Student: The target is a DUF7684 domain-containing protein from Mucilaginibacter, and the binder is a 94-residue minibinder.

Target: MIHLTTVNNRKVLYQRYSTELPWSKYFPTQNWLAFVVVKNQAKTKLIEISNKLINNNACFICSSGVQGELLHDIIDEEIMFRQVDIDDLYLPPFDIVTTWHNDIAEGLWYATKAACNDPTKIDKVVCLDASESGIEPEILELLLKFNAGYIPD

Starting design: MSEEERRERKKENVREAQRKLFKELSEADTLAEVKKAGGKFHRRVVAQLEDPREVNLFFQEIFRRADKIPEVEDLKELLRSAFEDELDEILDLI

Predicted complex (target, then binder):
């Protein structure tokens, strides 16, 4: 996991998604937002990502990339399933806010500059890259532009 | 430029953003296009605010409701109504 920069008093981190990632060792467990870029992932992988985000207390989840809407819907369905299930399924002690954004720049701006979940504060953003080629340079370029005052058109 | 002049220019920028929103809504044919118009309005408003937190919470609630609307014309009406009703409150934050 790589620290890219800080935007809006939010530490922005980057990680390529892998099923083997030891989430409990490397990911934040409180006060964090997931910005997730998804492309060419099987539905089973999207369900896996959804469960890991919820289990690790992401308080806000921004889904982006060509599968952004699909991941968003999977996450909402999982949250609703856990709310009504009688089997002691884990949910964090706050309402998880979820959004989706077709455009990566618009989504990343929202994740860093606009997203709120009061009273749960967001002081960390993890850019979780589940794309086929990796987008770290694009994300870093956008973050630097946001710090310079750029707002996506 | 005086503070009063700067503030009035920011208010006019928000009024122009709303006019652009309603034009973009009238031209939109899909849910994605309507959502994009709403997002542009949000960013244009935030650009005029020193503290966008209250506005961000308002937009977040509207967008959460919007994600549940399956019909394009119903979605347009949600955004049009919400942002007509709230313009004066947004201007008061400037």
């Amino acid at each position: 996991m790589i620290h890219l920069t800080t935007v809006n008093n939010r530490k922005v981190l980057y990680q390529r998604y892998s099923t083997e990632l030891p989430w409990s060792k490397y990911f934040p467990t409180q006060n964090w937002l997931a910005f997730v870029v998804v492309k060419n992932q099987a539905k089973t992988k999207l369900i896996e990502i959804s469960n890991k985000l919820i289990n690790n207390n992401a308080c806000f989840i921004c889904s982006s990339g060509v599968q952004g809407e699909l991941l968003h819907d999977i996450i909402d369905e999982e949250i609703m399933f856990r709310q009504v299930d009688i089997d002691d399924l884990y949910l964090p002690p706050f309402d998880i806010v979820t959004t989706w954004h077709n455009d990566i720049a618009e989504g990343l701006w929202y994740a860093t500059k606009a997203a709120c979940n009061d009273p749960t504060k967001i002081d960390k953003v993890v850019c979780l890259d589940a794309s086929e080629s990796g987008i770290e340079p694009e994300i870093l370029e956008l973050l630097l532009k946001f710090n310079a005052g750029y707002i996506p058109d | 430029m005086s503070e009063e002049e700067r503030r009035e220019r920011k208010k006019e920028n928000v009024r122009e953003a709303q006019r652009k929103l309603f034009k973009e809504l009238s031209e939109a044919d899909t849910l994605a296009e309507v959502k994009k118009a709403g997002g542009k309005f949000h960013r244009r408003v935030v650009a005029q605010l020193e503290d966008p937190r209250e506005v961000n919470l308002f937009f977040q609630e509207i967008f959460r409701r919007a994600d549940k609307i399956p019909e394009v014309e119903d979605l347009k009406e949600l955004l049009r109504s919400a942002f007509e009703d709230e313009l004066d409150e947004i201007l008061d934050l400037i």

How does the binder sit?

Tutor: It uses its second and third helices. On helix 2, Lys35 meets target Trp100, Lys36 and Arg43 form salt bridges with target Glu106, and His42 and Val46 rest on target Trp109. On helix 3, Asn56, Leu57 and Gln60 lie around target Ala114 and Cys116. These structures, and every verdict on how a mutation affects binding, are computed rather than measured.

Student: What does Lys35Arg/Arg44Glu/Gln60Glu do?

Tutor: Lys35 hydrogen-bonds to the target's Trp100 backbone, Arg44 grazes target Asp153, and Gln60 lies against target Phe60 and Val97 while bonding to the Cys116 backbone. The design is predicted to bind far more weakly. No reliable pose emerges, so the cause is unclear, though two new carboxylates may suit this rather acidic surface badly.

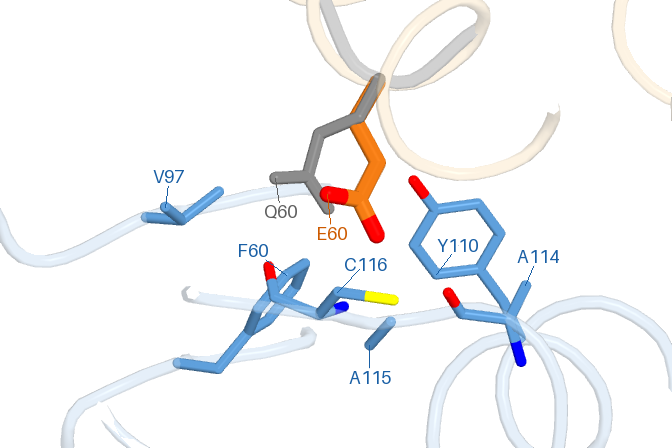
Gln60Glu overlaid on the earlier pose, with the old side chain gray, the new one orange, and target residues including Phe60, Val97 and Cys116 blue. Each close-up shows one of several predicted models, with close polar atoms joined by dashes; only those that persist from model to model count as bonds in the text.

Student: And Gln60Asp/Asp67Asn?

Tutor: Besides Gln60, this replaces Asp67 on helix 3, which brushes target His72, Thr98 and Trp100. The pair is predicted to destabilize the complex greatly. Asp60 hydrogen-bonds to target Tyr110 and Cys116, and Asn67 engages target His72 and Thr98, but position 60 loses its hydrophobic packing. New hydrogen bonds may not repay the cost of stripping water from a charge.

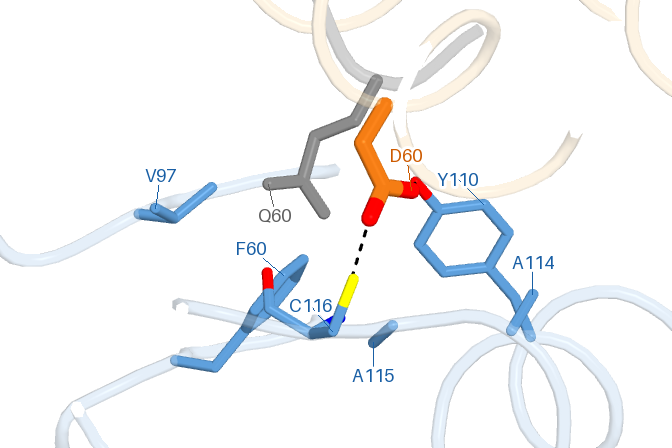
Gln60Asp beside target Phe60, Val97, Tyr110 and Cys116.

Student: What about Asn56Ser?

Tutor: Asn56 rests against target Ala114. The serine design is a much poorer predicted binder, with no dependable placement. Perhaps the shorter side chain gives up packing that this version of the interface needs.

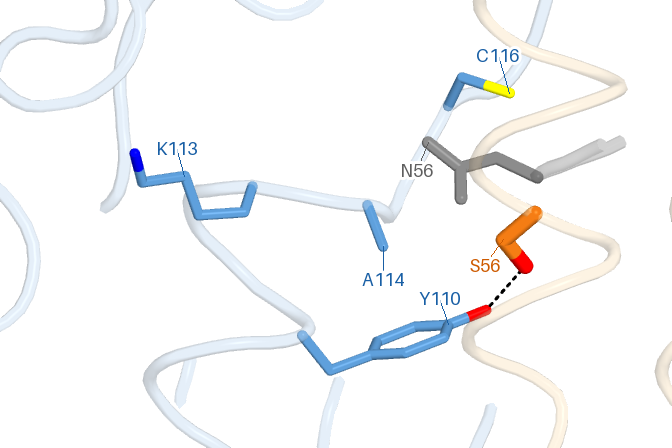
Asn56Ser near target Lys113, Ala114 and Cys116.

Student: How does Arg43Trp/Asn56Leu/Asp67Leu fare?

Tutor: Along with Asn56 and Asp67, it replaces Arg43, which pairs with target Glu106, lies along Trp109 and Ile151, and bonds to the Pro152 backbone. It is predicted to bind much more weakly, and its pose is uncertain. Losing arginine's polar network is a plausible cause, but the mutations cannot be separated.

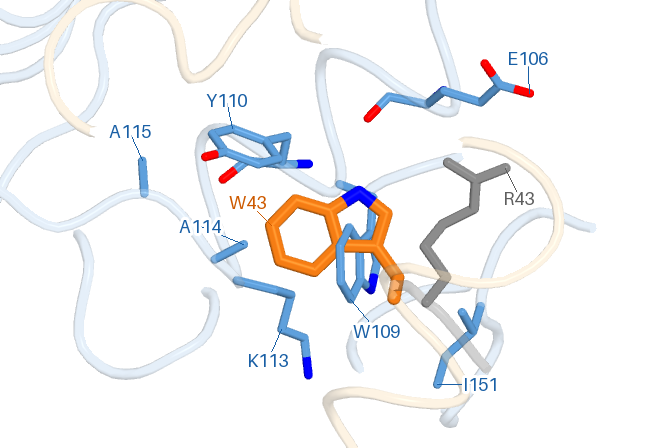
Arg43Trp overlaid on the earlier pose, near target Glu106, Trp109 and Ile151.

Student: And Val46Ile/Asn56Gly/Gln60His?

Tutor: The old residues touch target Trp109, Ala114 and the Phe60 patch, respectively. This is a far poorer predicted binder, without a trustworthy pose. Glycine might loosen helix 3, or the other replacements might fit badly.

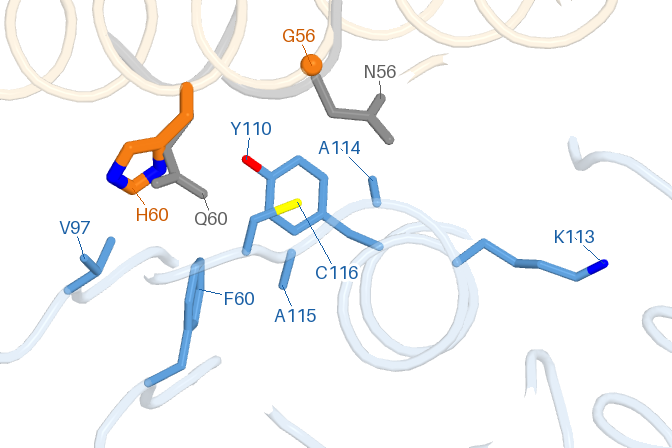
Gln60His and Asn56Gly overlaid on the earlier pose, near target Phe60, Ala114 and Cys116.

Student: What happens with Arg44His?

Tutor: Arg44, on helix 2, only skims the target's terminal Asp153. The mutation is predicted to stabilize the complex, so this design becomes the incumbent, the best so far and the base for further mutations. His44 hydrogen-bonds to target Asp153, and binder Ala47 settles against target Ile151. The compact ring probably presents a donor at a more suitable distance.

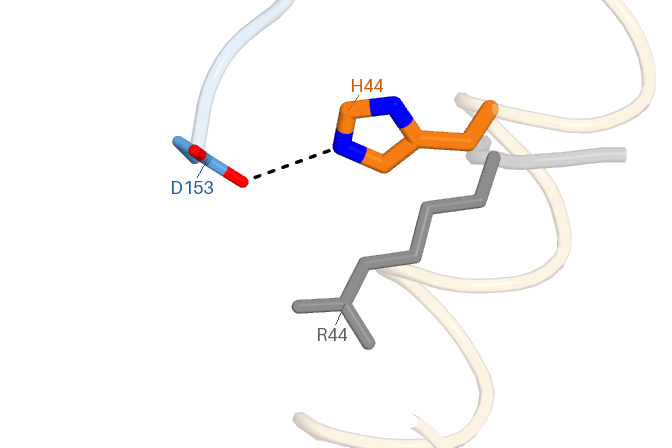
Arg44His beside target Asp153.

Student: What does Gln60Asn/Asp67Glu do to that incumbent?

Tutor: Here Gln60 touches target Phe60 and bonds to the Cys116 backbone, while Asp67 grazes target Trp100. The design is predicted to bind far more weakly. Asn60 bonds to target Tyr110 instead, Glu67 finds no lasting partner, and binder His42 leaves target Trp109. Those losses seem to outweigh new bonds from binder Lys36 and Asn56 to the target backbone.

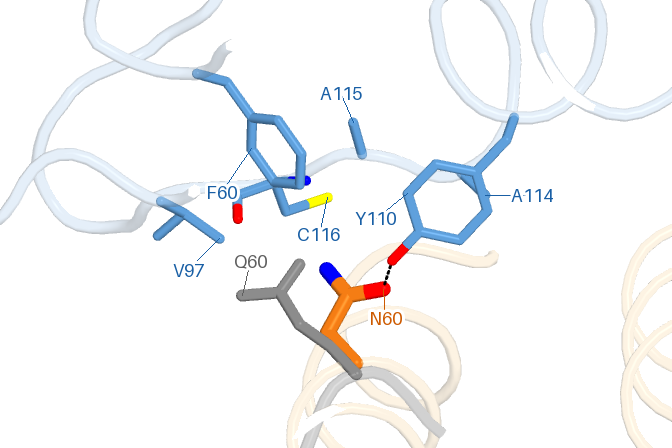
Gln60Asn among target Phe60, Tyr110 and Cys116.

Student: And Asp67Glu alone?

Tutor: Asp67 has only that glancing contact, and predicted binding is about unchanged, so the incumbent stays. Glu67 bonds to target His72 but approaches the negative Asp76, effects that may cancel. This points to Asn60, alone or in combination, as the previous design's problem.

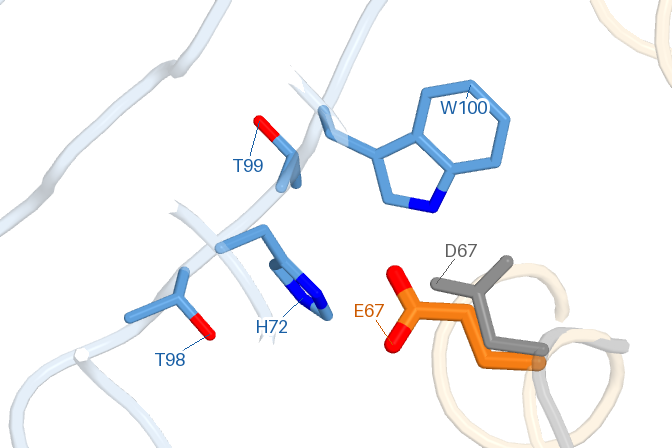
Asp67Glu near target His72 and Trp100.

Student: What about Lys35His/Pro52Tyr/Gln60Asn?

Tutor: Lys35 now barely reaches target Trp100, Pro52 on helix 3 has no steady partner, and Gln60 holds target Phe60 and Cys116. The combination is predicted to destabilize the complex severely. With no reliable pose, contacts cannot explain why.

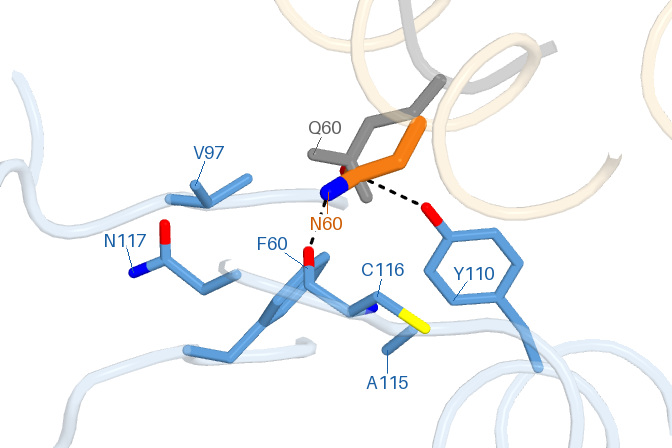
Gln60Asn near target Phe60, Val97 and Cys116.

Student: How does Gly39Phe do?

Tutor: Gly39, on helix 2, makes no lasting target contact. The design is a much poorer predicted binder. Phe39 reaches target His101 and Tyr110, but binder His42 loses target Trp109 and binder Ala47 loses target Ile151. The ring may crowd its present neighbours.

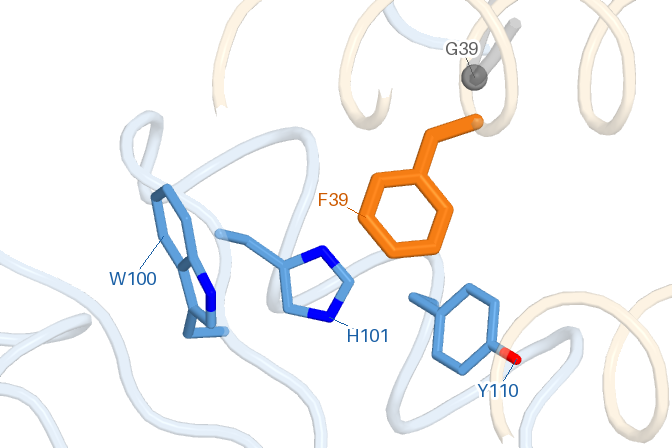
Gly39Phe beside target Trp100, His101 and Tyr110.

Student: And Lys35His/Gly39Phe/His42Val?

Tutor: This also changes the residues a helical turn to either side: Lys35, grazing target Trp100, and His42, lying on target Trp109 and Tyr110. It is predicted to bind more tightly and becomes the incumbent. His35 packs and hydrogen-bonds with target Trp100, Phe39 covers target Thr99, His101 and Tyr110, and Val42 just touches that tyrosine. The smaller valine may make room for phenylalanine, though His35 could matter too.

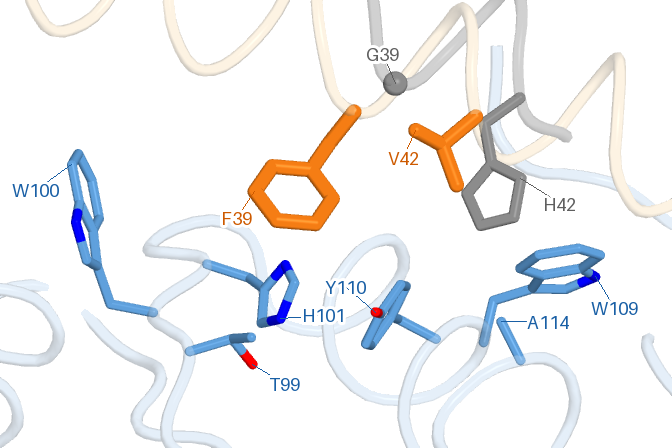
Gly39Phe and His42Val against target Thr99, His101, Trp109 and Tyr110.

Student: What does Lys40Arg/Arg43Ala/Asp67Glu do?

Tutor: Lys40 on helix 2 pairs with target Asp153, Arg43 holds target Glu106, Trp109 and Pro152, and Asp67 now bonds to target His72. The design is predicted to bind far more weakly and has no convincing pose. The other swaps are conservative, so suspicion falls on Arg43Ala, which removes both charge and reach.

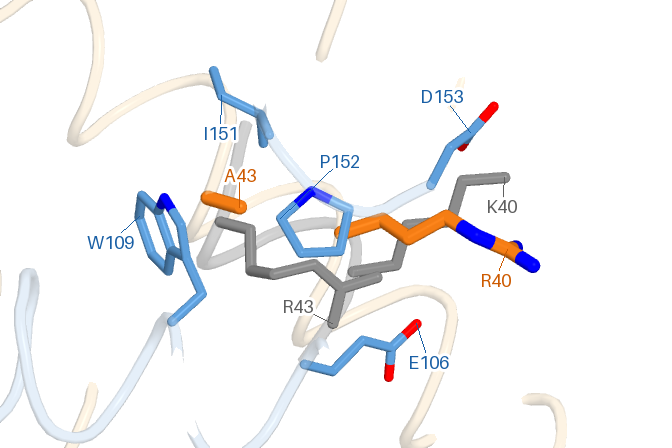
Arg43Ala and Lys40Arg near target Glu106, Trp109 and Asp153.

Student: And Pro52Tyr by itself?

Tutor: Pro52 has no regular contact with the target. Replacing it is predicted to destabilize the complex greatly. Tyr52 bonds to target Asn8 and the Lys113 backbone and leans on Ala114, while binder Asn56 and Leu57 lose their packing on target Ala114 and Cys116. The bulky ring apparently displaces more useful contacts.

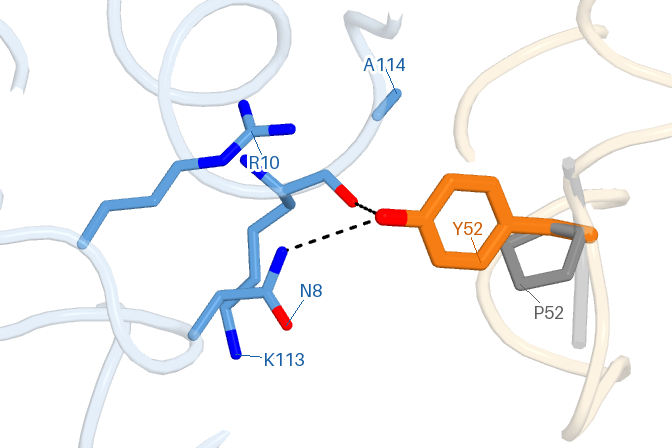
Pro52Tyr near target Asn8, Lys113 and Ala114.

Student: How about Asn56Ser/Gln60Asn?

Tutor: Asn56 packs and bonds with target Ala114, while Gln60 touches target Phe60 and Val97 and bonds to Tyr110 and Cys116. This is a better predicted binder and the new incumbent. Ser56 and Asn60 keep the bonds to the target's Ala114 and Cys116 backbone, binder Arg53 gains a salt bridge to target Asp118, and binder Leu57 reaches target Asn117. Shortening both side chains may let helix 3 sit closer to that loop. Each mutation appeared in losing designs earlier, so either their pairing or the changed background seems to matter.

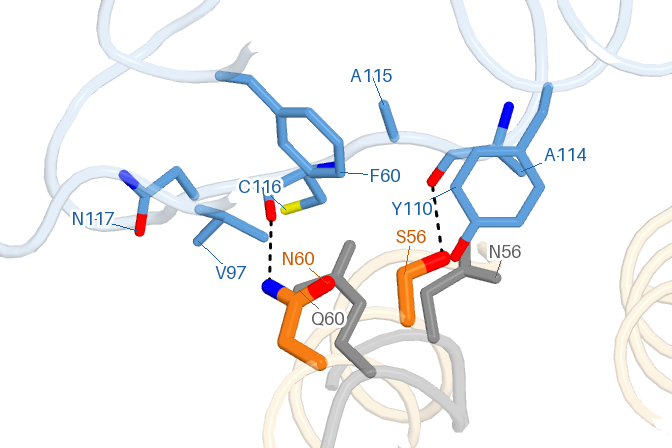
Gln60Asn and Asn56Ser beside target Val97, Ala114 and Cys116.

Student: What happens with His35Arg/Arg53Lys?

Tutor: His35 engages target Trp100, and Arg53 touches target Cys116 while pairing with Asp118. The design is predicted to bind much more weakly. Arg35 still meets target Trp100, but Lys53 makes no salt bridge, and binder Leu57 loses target Cys116 and Asp118. A looser hold on the loop may be responsible, though neither mutation is isolated.

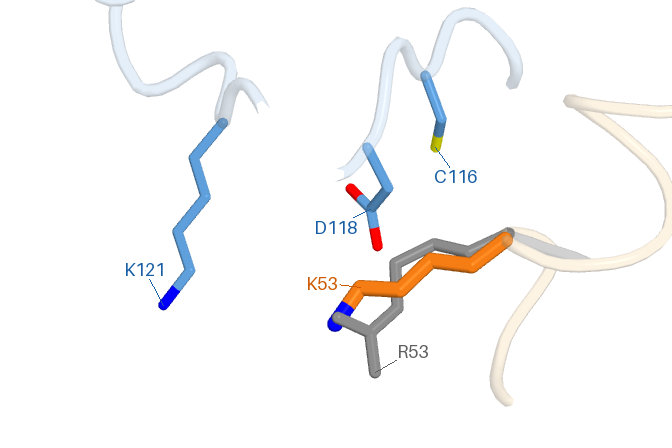
Arg53Lys near target Cys116, Asp118 and Lys121.

Student: And Lys40Leu?

Tutor: Lys40 lies against target Asp153. The design is a poorer predicted binder, though the drop is less severe. Leu40 hardly reaches that aspartate, and binder Lys36 loses its salt bridge to target Glu106. This acidic edge probably prefers a positive side chain.

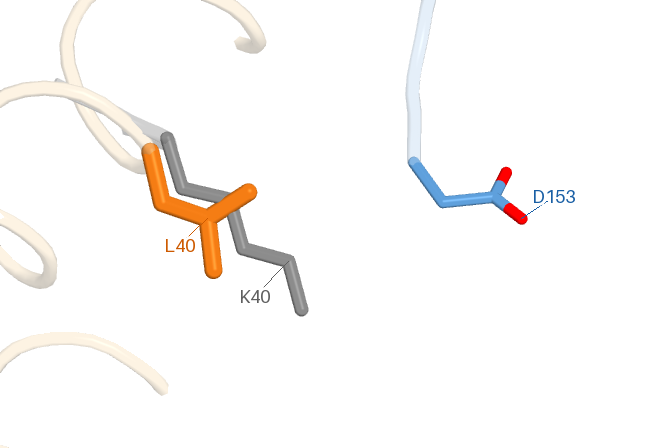
Lys40Leu beside target Asp153.

Student: Which design comes out best overall?

Tutor: The one carrying Lys35His/Gly39Phe/His42Val/Arg44His/Asn56Ser/Gln60Asn. It is predicted to bind far more tightly than the start, with a confidently modelled interface.

Final design: MSEEERRERKKENVREAQRKLFKELSEADTLAEVHKAGFKFVRHVVAQLEDPREVSLFFNEIFRRADKIPEVEDLKELLRSAFEDELDEILDLI

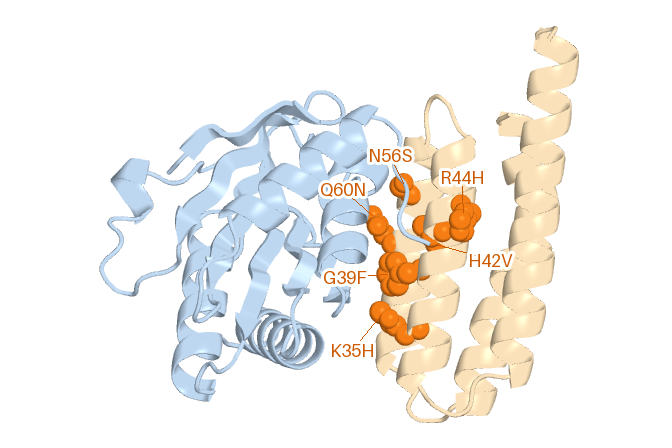
The whole final complex, with the target pale blue, the binder pale orange, and side chains that differ from the start as orange spheres.

Student: So what does this target want from a binder?

Tutor: On helix 2, the predictions favor positive side chains, Lys36, Lys40 and Arg43, facing target Glu106 and Asp153. They favor the aromatic Phe39 against target His101 and Tyr110 when His35 and the small Val42 accompany it, with the hydrophobic Val46 on target Trp109. Histidine is preferred to arginine at 44, although its hydrogen bond does not persist in the final model.

On helix 3, they favor short polar residues, Ser56 and Asn60 together, bonding to the target backbone, while Arg53 and Leu57 hold the target loop from Cys116 to Asp118. Position 67, near target His72, tolerates either acid in the one direct comparison.

They disfavor tyrosine at 52 and leucine at 40 and, less certainly because other mutations come along, acids at 60 or the loss of Arg43. Extra contacts alone do not ensure tighter predicted binding, so residues a helical turn apart are best judged together.